# Designing a minibinder against a Terrisporobacter DUF4125 family protein

Target sequence: MTDDRNVDDISENFTQFWGRLAEEFPPKDSYEIYRDKAKSAQNKDEALNFMHKSVSEAKKMIPKNALEGMDGETWLSQNARPYIMMRKELAEMYVYFRLIDEAVKEYFDILDMDAFDNLNIRGNLASLLLNENRYEDFERLISNYW

Starting binder sequence: MRKYTPQEQRILREKGYVLKEDGSPDYVKSYAAAKARGDEDMVELILYKLIDEVLERKERRERRR

Here is the predicted structure of the unmutated complex.
């Protein structure tokens, strides 16, 4: 039989090498890969499809019962931060494509999950609502989320 | 209700505010006008004026209850 020690040594050294590289240059998470694909997409539908996949993958990183227990402080969960960040990027993409109703819904959903607005979106949302003549939503934002 | 003197009204117009018929600033129209001319400092200032108006209305409603 051939020397399995040599094969195992090569495989073990290769694994150790990639382990050190991953510590210094960690591979991208699935949500980051889809986010990058969304930014390089060829058209609106492709961009939105990839961005929705990015949001979905980020949500999978959250333990299922963590969202139920956080009630407005989801940002405290380290594993929930990518989800909130990707929903913010989705909202920004909706604005870029002039899908204002969808963007406004995303922004308010984020504020419901992150009452302290760790991403500082309230100012941008206030400006968006005024620019789009959404005065009832503007009053709701200031009255309930400011 | 605060009344604005003619001098105050002139200063408001010089700063770029659009005034209501009673001489007070119309912050919604002033915001739109500042945005249209690209005056981002004024846009930000008026945004906070609008926010303050909403908060003041909310406080008045809550005190009457």
């Amino acid at each position: 039989m051939t020397d399995d020690r040599n094969v195992d040594d090569i495989s073990e050294n290769f694994t150790q090498f990639w382990g050190r590289l991953a510590e210094e240059f960690p591979p991208k998470d699935s949500y980051e890969i889809y986010r990058d694909k969304a930014k390089s997409a060829q058209n609106k539908d492709e961009a939105l499809n990839f961005m929705h996949k990015s949001v979905s993958e980020a949500k999978k990183m959250i333990p299922k019962n963590a969202l139920e227990g956080m009630d407005g402080e989801t940002w405290l969960s380290q594993n929930a931060r990518p989800y909130i960040m990707m929903r913010k990027e989705l909202a920004e993409m909706y604005v870029y494509f002039r899908l204002i109703d969808e963007a406004v819904k995303e922004y308010f959903d984020i504020l419901d999950m992150d009452a302290f607005d760790n991403l500082n979106i309230r100012g941008n949302l206030a400006s968006l609502l005024l620019n789009e003549n959404r005065y009832e939503d503007f009053e709701r934002l200031i009255s309930n989320y400011w | 209700m605060r009344k604005y003197t003619p001098q105050e009204q002139r200063i408001l117009r010089e700063k770029g505010y659009v005034l209501k018929e009673d001489g007070s600033p119309d912050y919604v129209k002033s915001y739109a006008a500042a945005k249209a001319r690209g005056d981002e400092d004024m846009v930000e200032l008026i945004l906070y004026k609008l926010i303050d108006e909403v908060l003041e209305r909310k406080e008045r409603r809550e005190r009457r209850r």

Every structure and every verdict on binding here comes from a computed prediction, not a measurement.

## 1. K35I/I51G

Is the binder with K35I/I51G predicted to be weaker or stronger than the starting design, our baseline? Weaker.

In the baseline, K35 on binder helix 2 only grazes target N131, while I51 on helix 3 rests against target I142 and W146. The variant cannot be placed reliably on the target. Glycine removes a hydrophobic side chain and tends to loosen helices, making it a plausible culprit, but the mutations are not separated here.

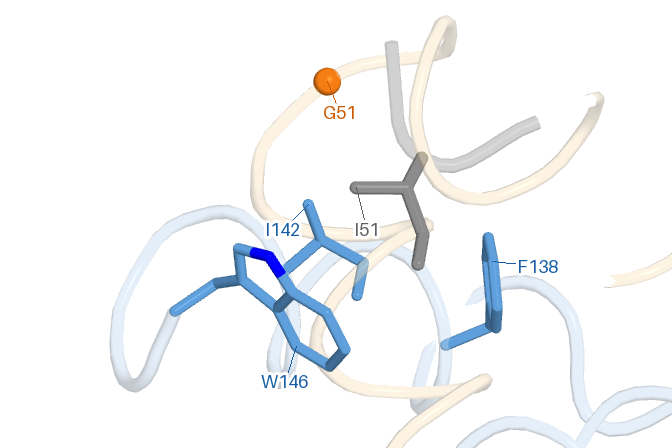
I51G laid onto the earlier pose near target F138, I142 and W146, with the old side chain gray, the new one orange and target residues blue. Only one of the repeated predictions is pictured each time, with dashes for its possible hydrogen bonds; the description keeps to bonds found in a majority of the models.

## 2. Y31L/I51L

Is Y31L/I51L expected to be favourable or unfavourable for binding? Unfavourable.

Binder Y31, on helix 2, lies against target L130, and I51 meets target I142 and W146. With leucine at both positions, no dependable pose emerges. Hydrophobic character alone appears insufficient, though we cannot tell whether losing the ring or moving isoleucine's branch matters more. The starting design stays.

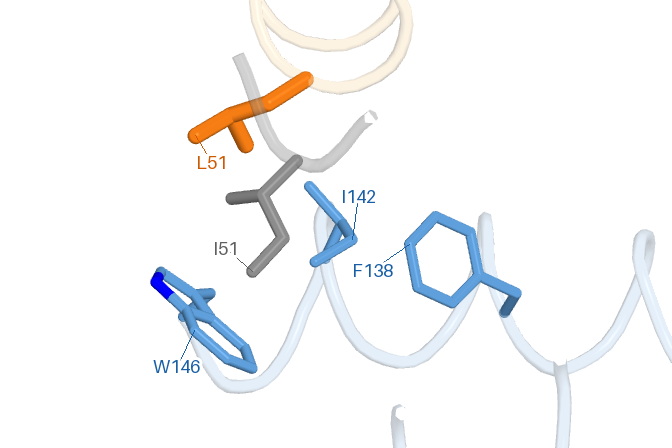
I51L near target F138, I142 and W146.

## 3. Y31H

For predicted binding, is the Y31H variant an upgrade or a downgrade? Neither; it is a sideways move.

Histidine keeps tyrosine's contact with target L130. Elsewhere, binder L47 now touches L130 and binder I51 reaches target F138, without a clear benefit. A smaller flat ring seems able to do the same job, and the baseline keeps Y31.

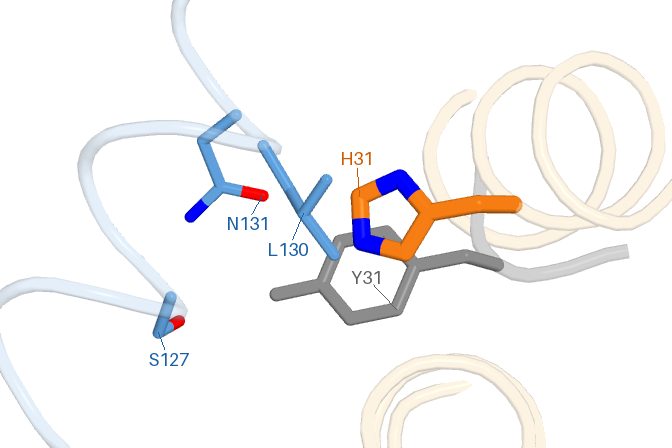
Y31H near target S127, L130 and N131.

## 4. L55F

What should we expect of L55F relative to the baseline? Binding is likely impaired.

L55, on binder helix 3, makes an aliphatic contact with target I142. Phenylalanine is also hydrophobic, yet the model finds no convincing arrangement for the complex. Its broad, rigid ring may fit poorly where leucine sits, so leucine remains.

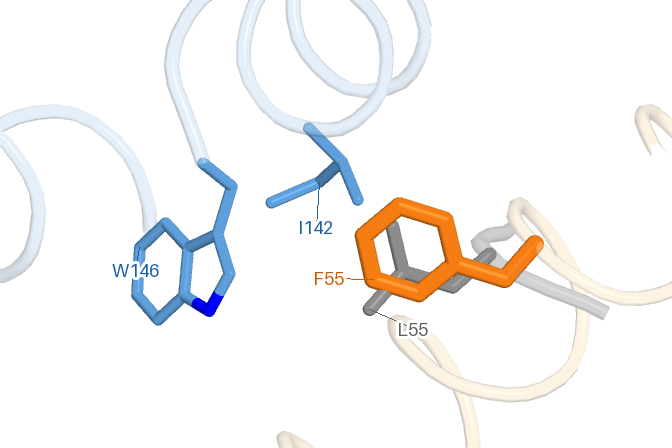
L55F near target I142 and W146.

## 5. L55W

Does L55W make the modelled binding weaker or stronger? Weaker.

Tryptophan puts a still larger ring in place of the leucine touching target I142, and the pose is again uncertain. Taken with phenylalanine, this suggests that binder position 55 does not welcome aromatic bulk. The baseline is unchanged.

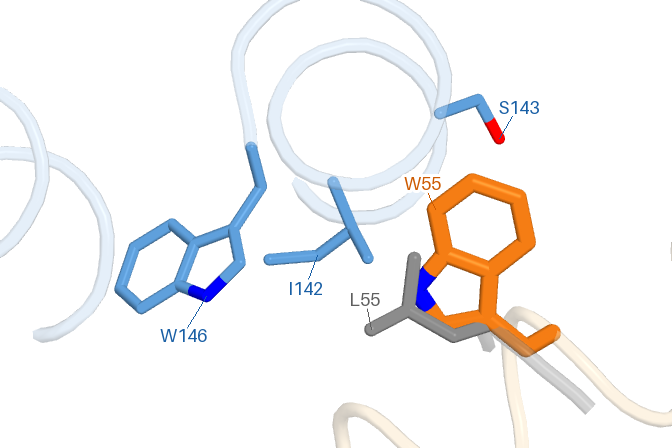
L55W near target I142, S143 and W146.

## 6. V28L/Y31R

Do the predictions count V28L/Y31R as favourable or unfavourable? Favourable.

Both mutations lie on binder helix 2. L28 sits against target Y135, as valine did. R31 preserves the contact with target L130 and adds a hydrogen bond to target N131, while binder I51 gains contact with target F138.

Arginine plausibly suits this spot because its hydrocarbon stem can cover a leucine while its tip donates a hydrogen bond. Neither mutation is tested alone, so the credit belongs to the pair, which enters the baseline.

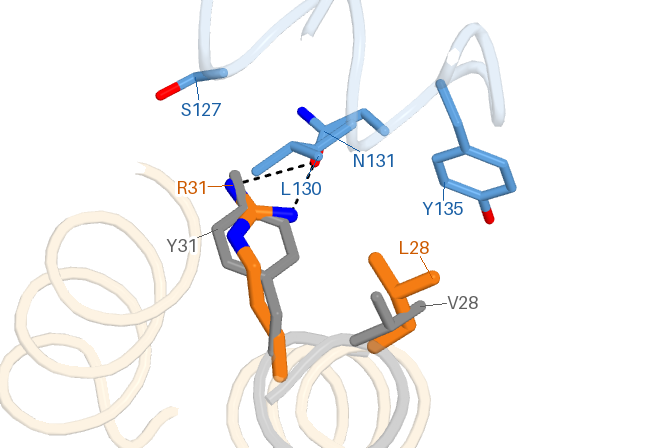
V28L/Y31R near target S127, L130, N131 and Y135.

## 7. R31I/I51L

Is R31I/I51L a predicted upgrade or downgrade? A large downgrade.

Isoleucine cannot supply the hydrogen bond that binder R31 makes to target N131, and leucine reshapes the side chain touching target F138, I142 and W146. The complex no longer has a trustworthy pose. I51L has now appeared in two weakened variants, but always alongside a change at 31, so its own effect is unresolved. Neither mutation is kept.

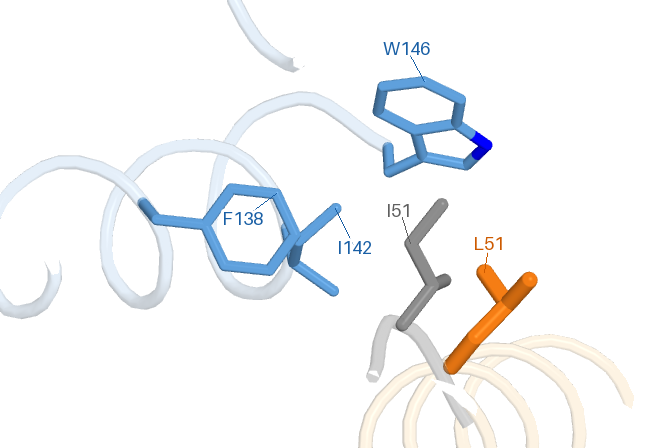
I51L near target F138, I142 and W146.

## 8. R31V

How is R31V expected to compare with the baseline? Binding is likely much impaired.

This time binder position 31 changes alone, and that is enough to leave the pose in doubt. Valine is short, branches next to the backbone and has no polar tip. It probably cannot cover target L130 as arginine does, and its side chain cannot hydrogen bond to target N131. R31 stays.

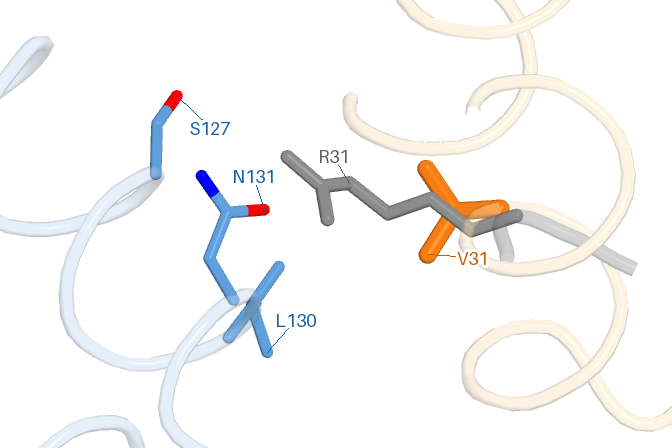
R31V laid onto the earlier pose near target S127, L130 and N131.

## 9. R57F/R61K

Weaker or stronger, by prediction: the binder with R57F/R61K? Much weaker.

In the baseline, R57 and R61 sit a turn apart on binder helix 3, and each forms a salt bridge with target E139. Phenylalanine removes one charge, while lysine keeps the other on a shorter side chain. The variant has no reliable placement. Disrupted pairing with E139 is a reasonable explanation, and both arginines are retained.

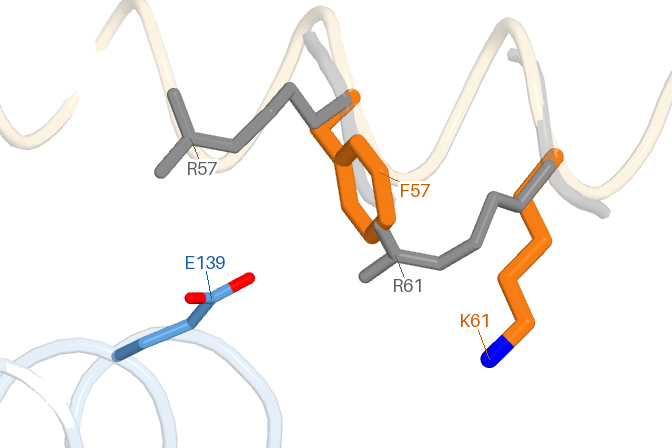
R57F/R61K laid onto the earlier pose near target E139.

## 10. K35N

Is K35N favourable or unfavourable for computed binding? Strongly unfavourable.

Binder K35 only brushes target N131, yet with asparagine the model cannot settle on a pose. So faint a contact does not explain so large a loss. Lysine's charge or its greater tendency to form a helix may matter, which would also fit the earlier variant containing K35I. The baseline keeps lysine.

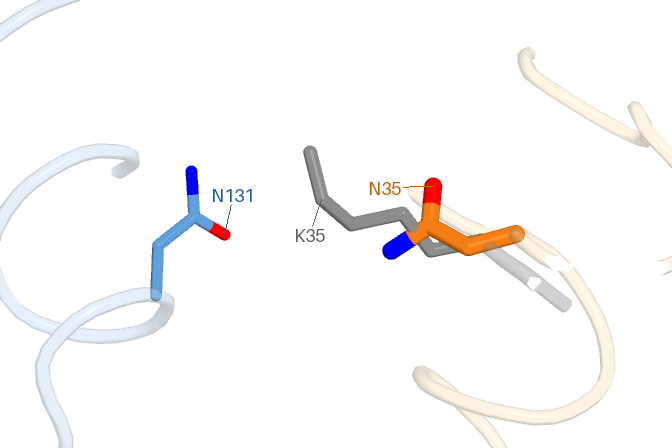
K35N laid onto the earlier pose near target N131.

## 11. V54Y

Does the model see V54Y as an upgrade or a downgrade? A steep downgrade.

V54, on binder helix 3, nestles against target F138, E139 and I142, in the middle of the interface. With tyrosine there, no credible pose is found. A small side chain already reaches these neighbours, so a large ring probably crowds them and holds the helix away. Valine remains.

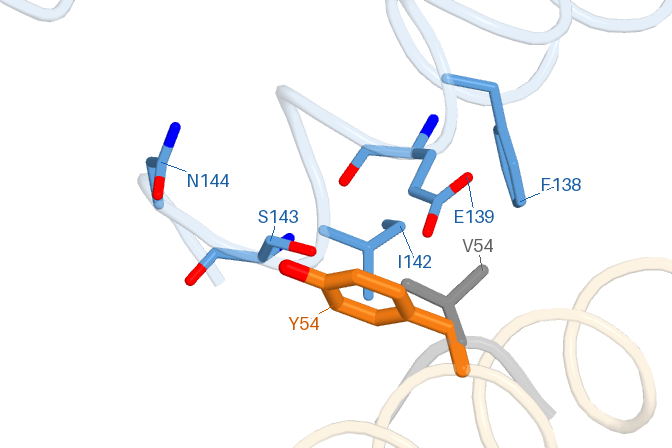
V54Y laid onto the earlier pose near target F138, E139, I142, S143 and N144.

## 12. L28Y/R57Y

What is the expected binding outcome of L28Y/R57Y? Likely far poorer than the baseline.

Binder L28 leans on target Y135, and binder R57 pairs with target E139. The two tyrosines add bulk at the first site and remove charge at the second, and the pose becomes unreliable. Either change could be responsible, and neither is carried forward.

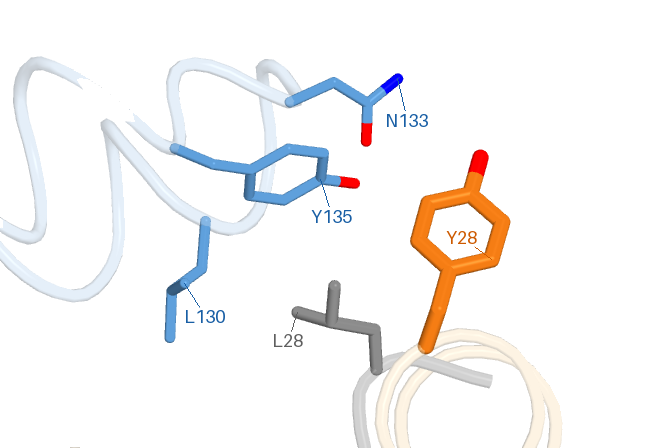
L28Y laid onto the earlier pose near target L130, N133 and Y135.

## 13. R57F/R61Q

Should the binder with R57F/R61Q be weaker or stronger in the model? Much weaker.

Now neither binder position offers a positive charge to target E139. Glutamine can hydrogen bond but cannot form a salt bridge, and the complex again lacks a well-defined pose. Because R57F is shared with the R61K variant, we cannot say how much position 61 matters by itself. The arginines stay.

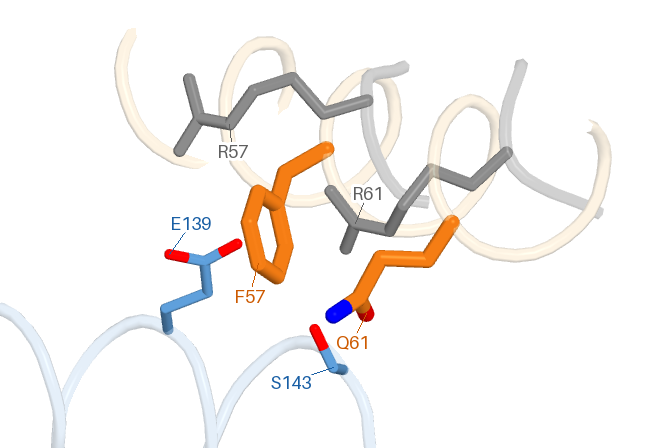
R57F/R61Q laid onto the earlier pose near target E139 and S143.

## 14. P6E

Is the predicted effect of P6E favourable or unfavourable? Favourable.

Position 6 lies on binder helix 1, and neither proline nor glutamate makes lasting contact with the target, so contacts do not explain the gain. Glutamate near the start of a helix can interact well with the helix dipole, and might steady the binder's own fold, but that is conjecture. P6E joins the baseline.

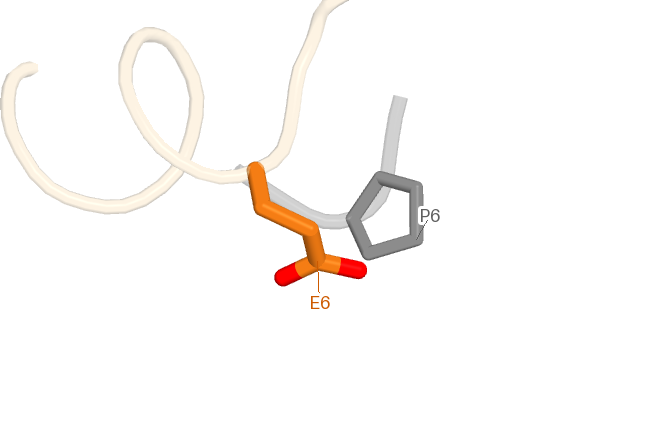
P6E, with no target residue close enough to be drawn.

## 15. L55S/R57A

For expected binding, is L55S/R57A an upgrade or a downgrade? A large downgrade.

Here the losses are visible in the modelled complex. Binder S55 only skims target I142, where leucine made a firm contact, and A57 gives up the salt bridge to target E139 with nothing in its place. Both side chains seem too short for their partners, though their shares of the loss are unknown. The baseline stands.

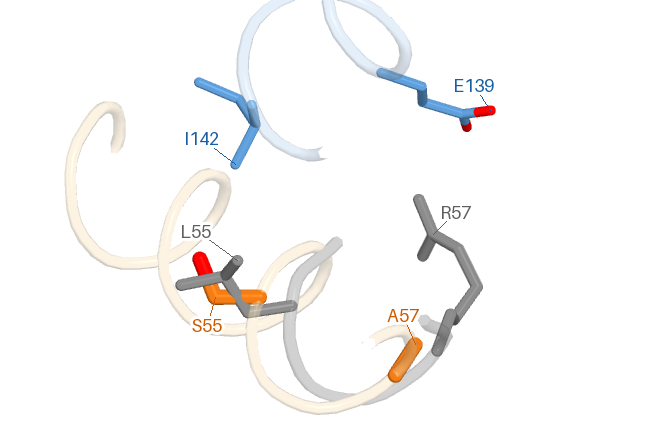
L55S/R57A near target E139 and I142.

## 16. L47K

How is L47K expected to bind relative to the baseline? Likely better.

L47, on binder helix 3, touches target F138. Lysine trades that contact for a neighbouring patch: it lies along target A126, S127 and L130, and hydrogen bonds to S127 and to the backbone of G123.

The likely advantage is that its long stem preserves nonpolar contact while its amino group reaches oxygens that leucine cannot engage. This single mutation earns the credit and is carried forward.

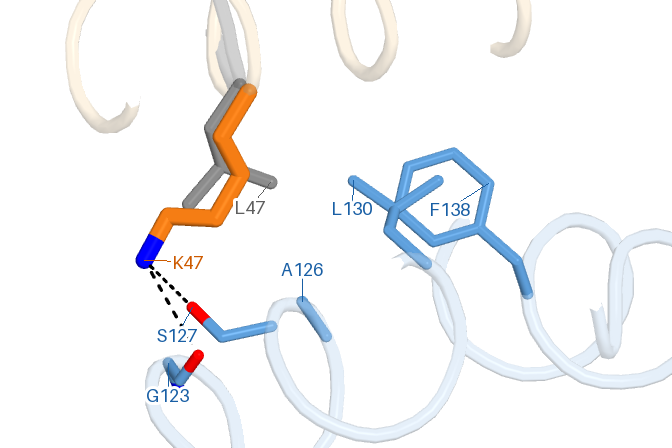
L47K near target G123, A126, S127, L130 and F138.

## 17. I51M/R57K

Is modelled binding weaker or stronger with I51M/R57K? Weaker.

Binder M51 still touches target F138, I142 and W146, and K57 still forms a salt bridge with target E139. Elsewhere, binder K47 no longer lies snugly against target S127. Flexible methionine, or lysine's smaller charged group, may hold the helix less precisely, but the contacts explain the loss only partly. The baseline keeps I51 and R57.

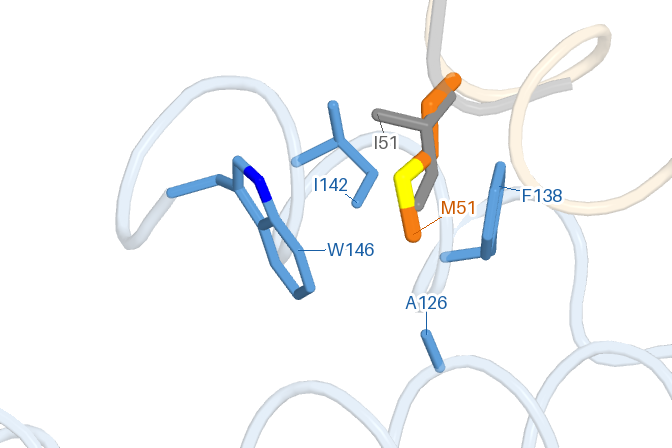
I51M near target A126, F138, I142 and W146.

## 18. R31Q

Is R31Q predicted to be favourable or unfavourable? Strongly unfavourable.

Glutamine could in principle hydrogen bond to target N131, as binder R31 does, yet the variant has no dependable pose. Polarity alone is evidently not enough. Arginine, tyrosine and histidine all offer a broad, flat group, which may suit the surface at target L130 better than a small amide or an aliphatic branch. R31 is retained.

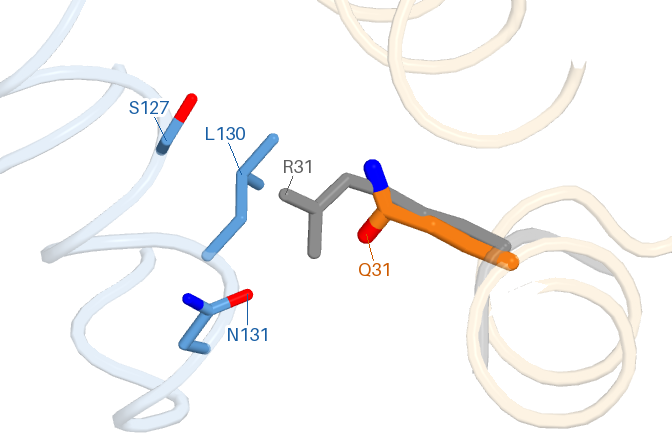
R31Q laid onto the earlier pose near target S127, L130 and N131.

## What this target wants from a binder

The best design carries P6E/V28L/Y31R/L47K. It is predicted to bind far better than the starting design, with a confidently modelled interface.

Final binder sequence: MRKYTEQEQRILREKGYVLKEDGSPDYLKSRAAAKARGDEDMVELIKYKLIDEVLERKERRERRR

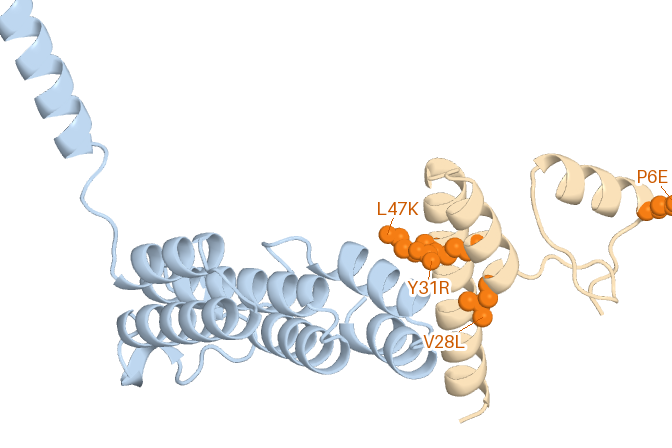
The whole final complex, with the target pale blue, the binder pale orange and side chains that differ from the start shown as orange spheres.

The predictions favour an aliphatic core on binder helix 3. L50 covers target L130 and F138, while I51, V54 and L55 gather around target I142, with I51 also reaching F138 and W146. Size appears to matter: avoid tyrosine at 54 and large rings at 55. No variant that replaces I51 or shortens L55 does as well as its baseline, though all carry a second mutation.

Around this core, the predictions favour long, positively charged side chains. Binder K47 engages target S127 and the G123 backbone, K58 hydrogen bonds to the backbone of target S143, and R57 and R61 pair with target E139. Every variant that alters those arginines is predicted to bind less well, so the cautious choice is to keep both.

On binder helix 2, the favoured combination is L28 against target Y135, R31 across target L130 and N131, and K35 beside N131. Away from the interface, glutamate is preferred to proline at binder position 6. Avoid valine or glutamine at 31 and asparagine at 35, each of which alone causes a large predicted loss in binding.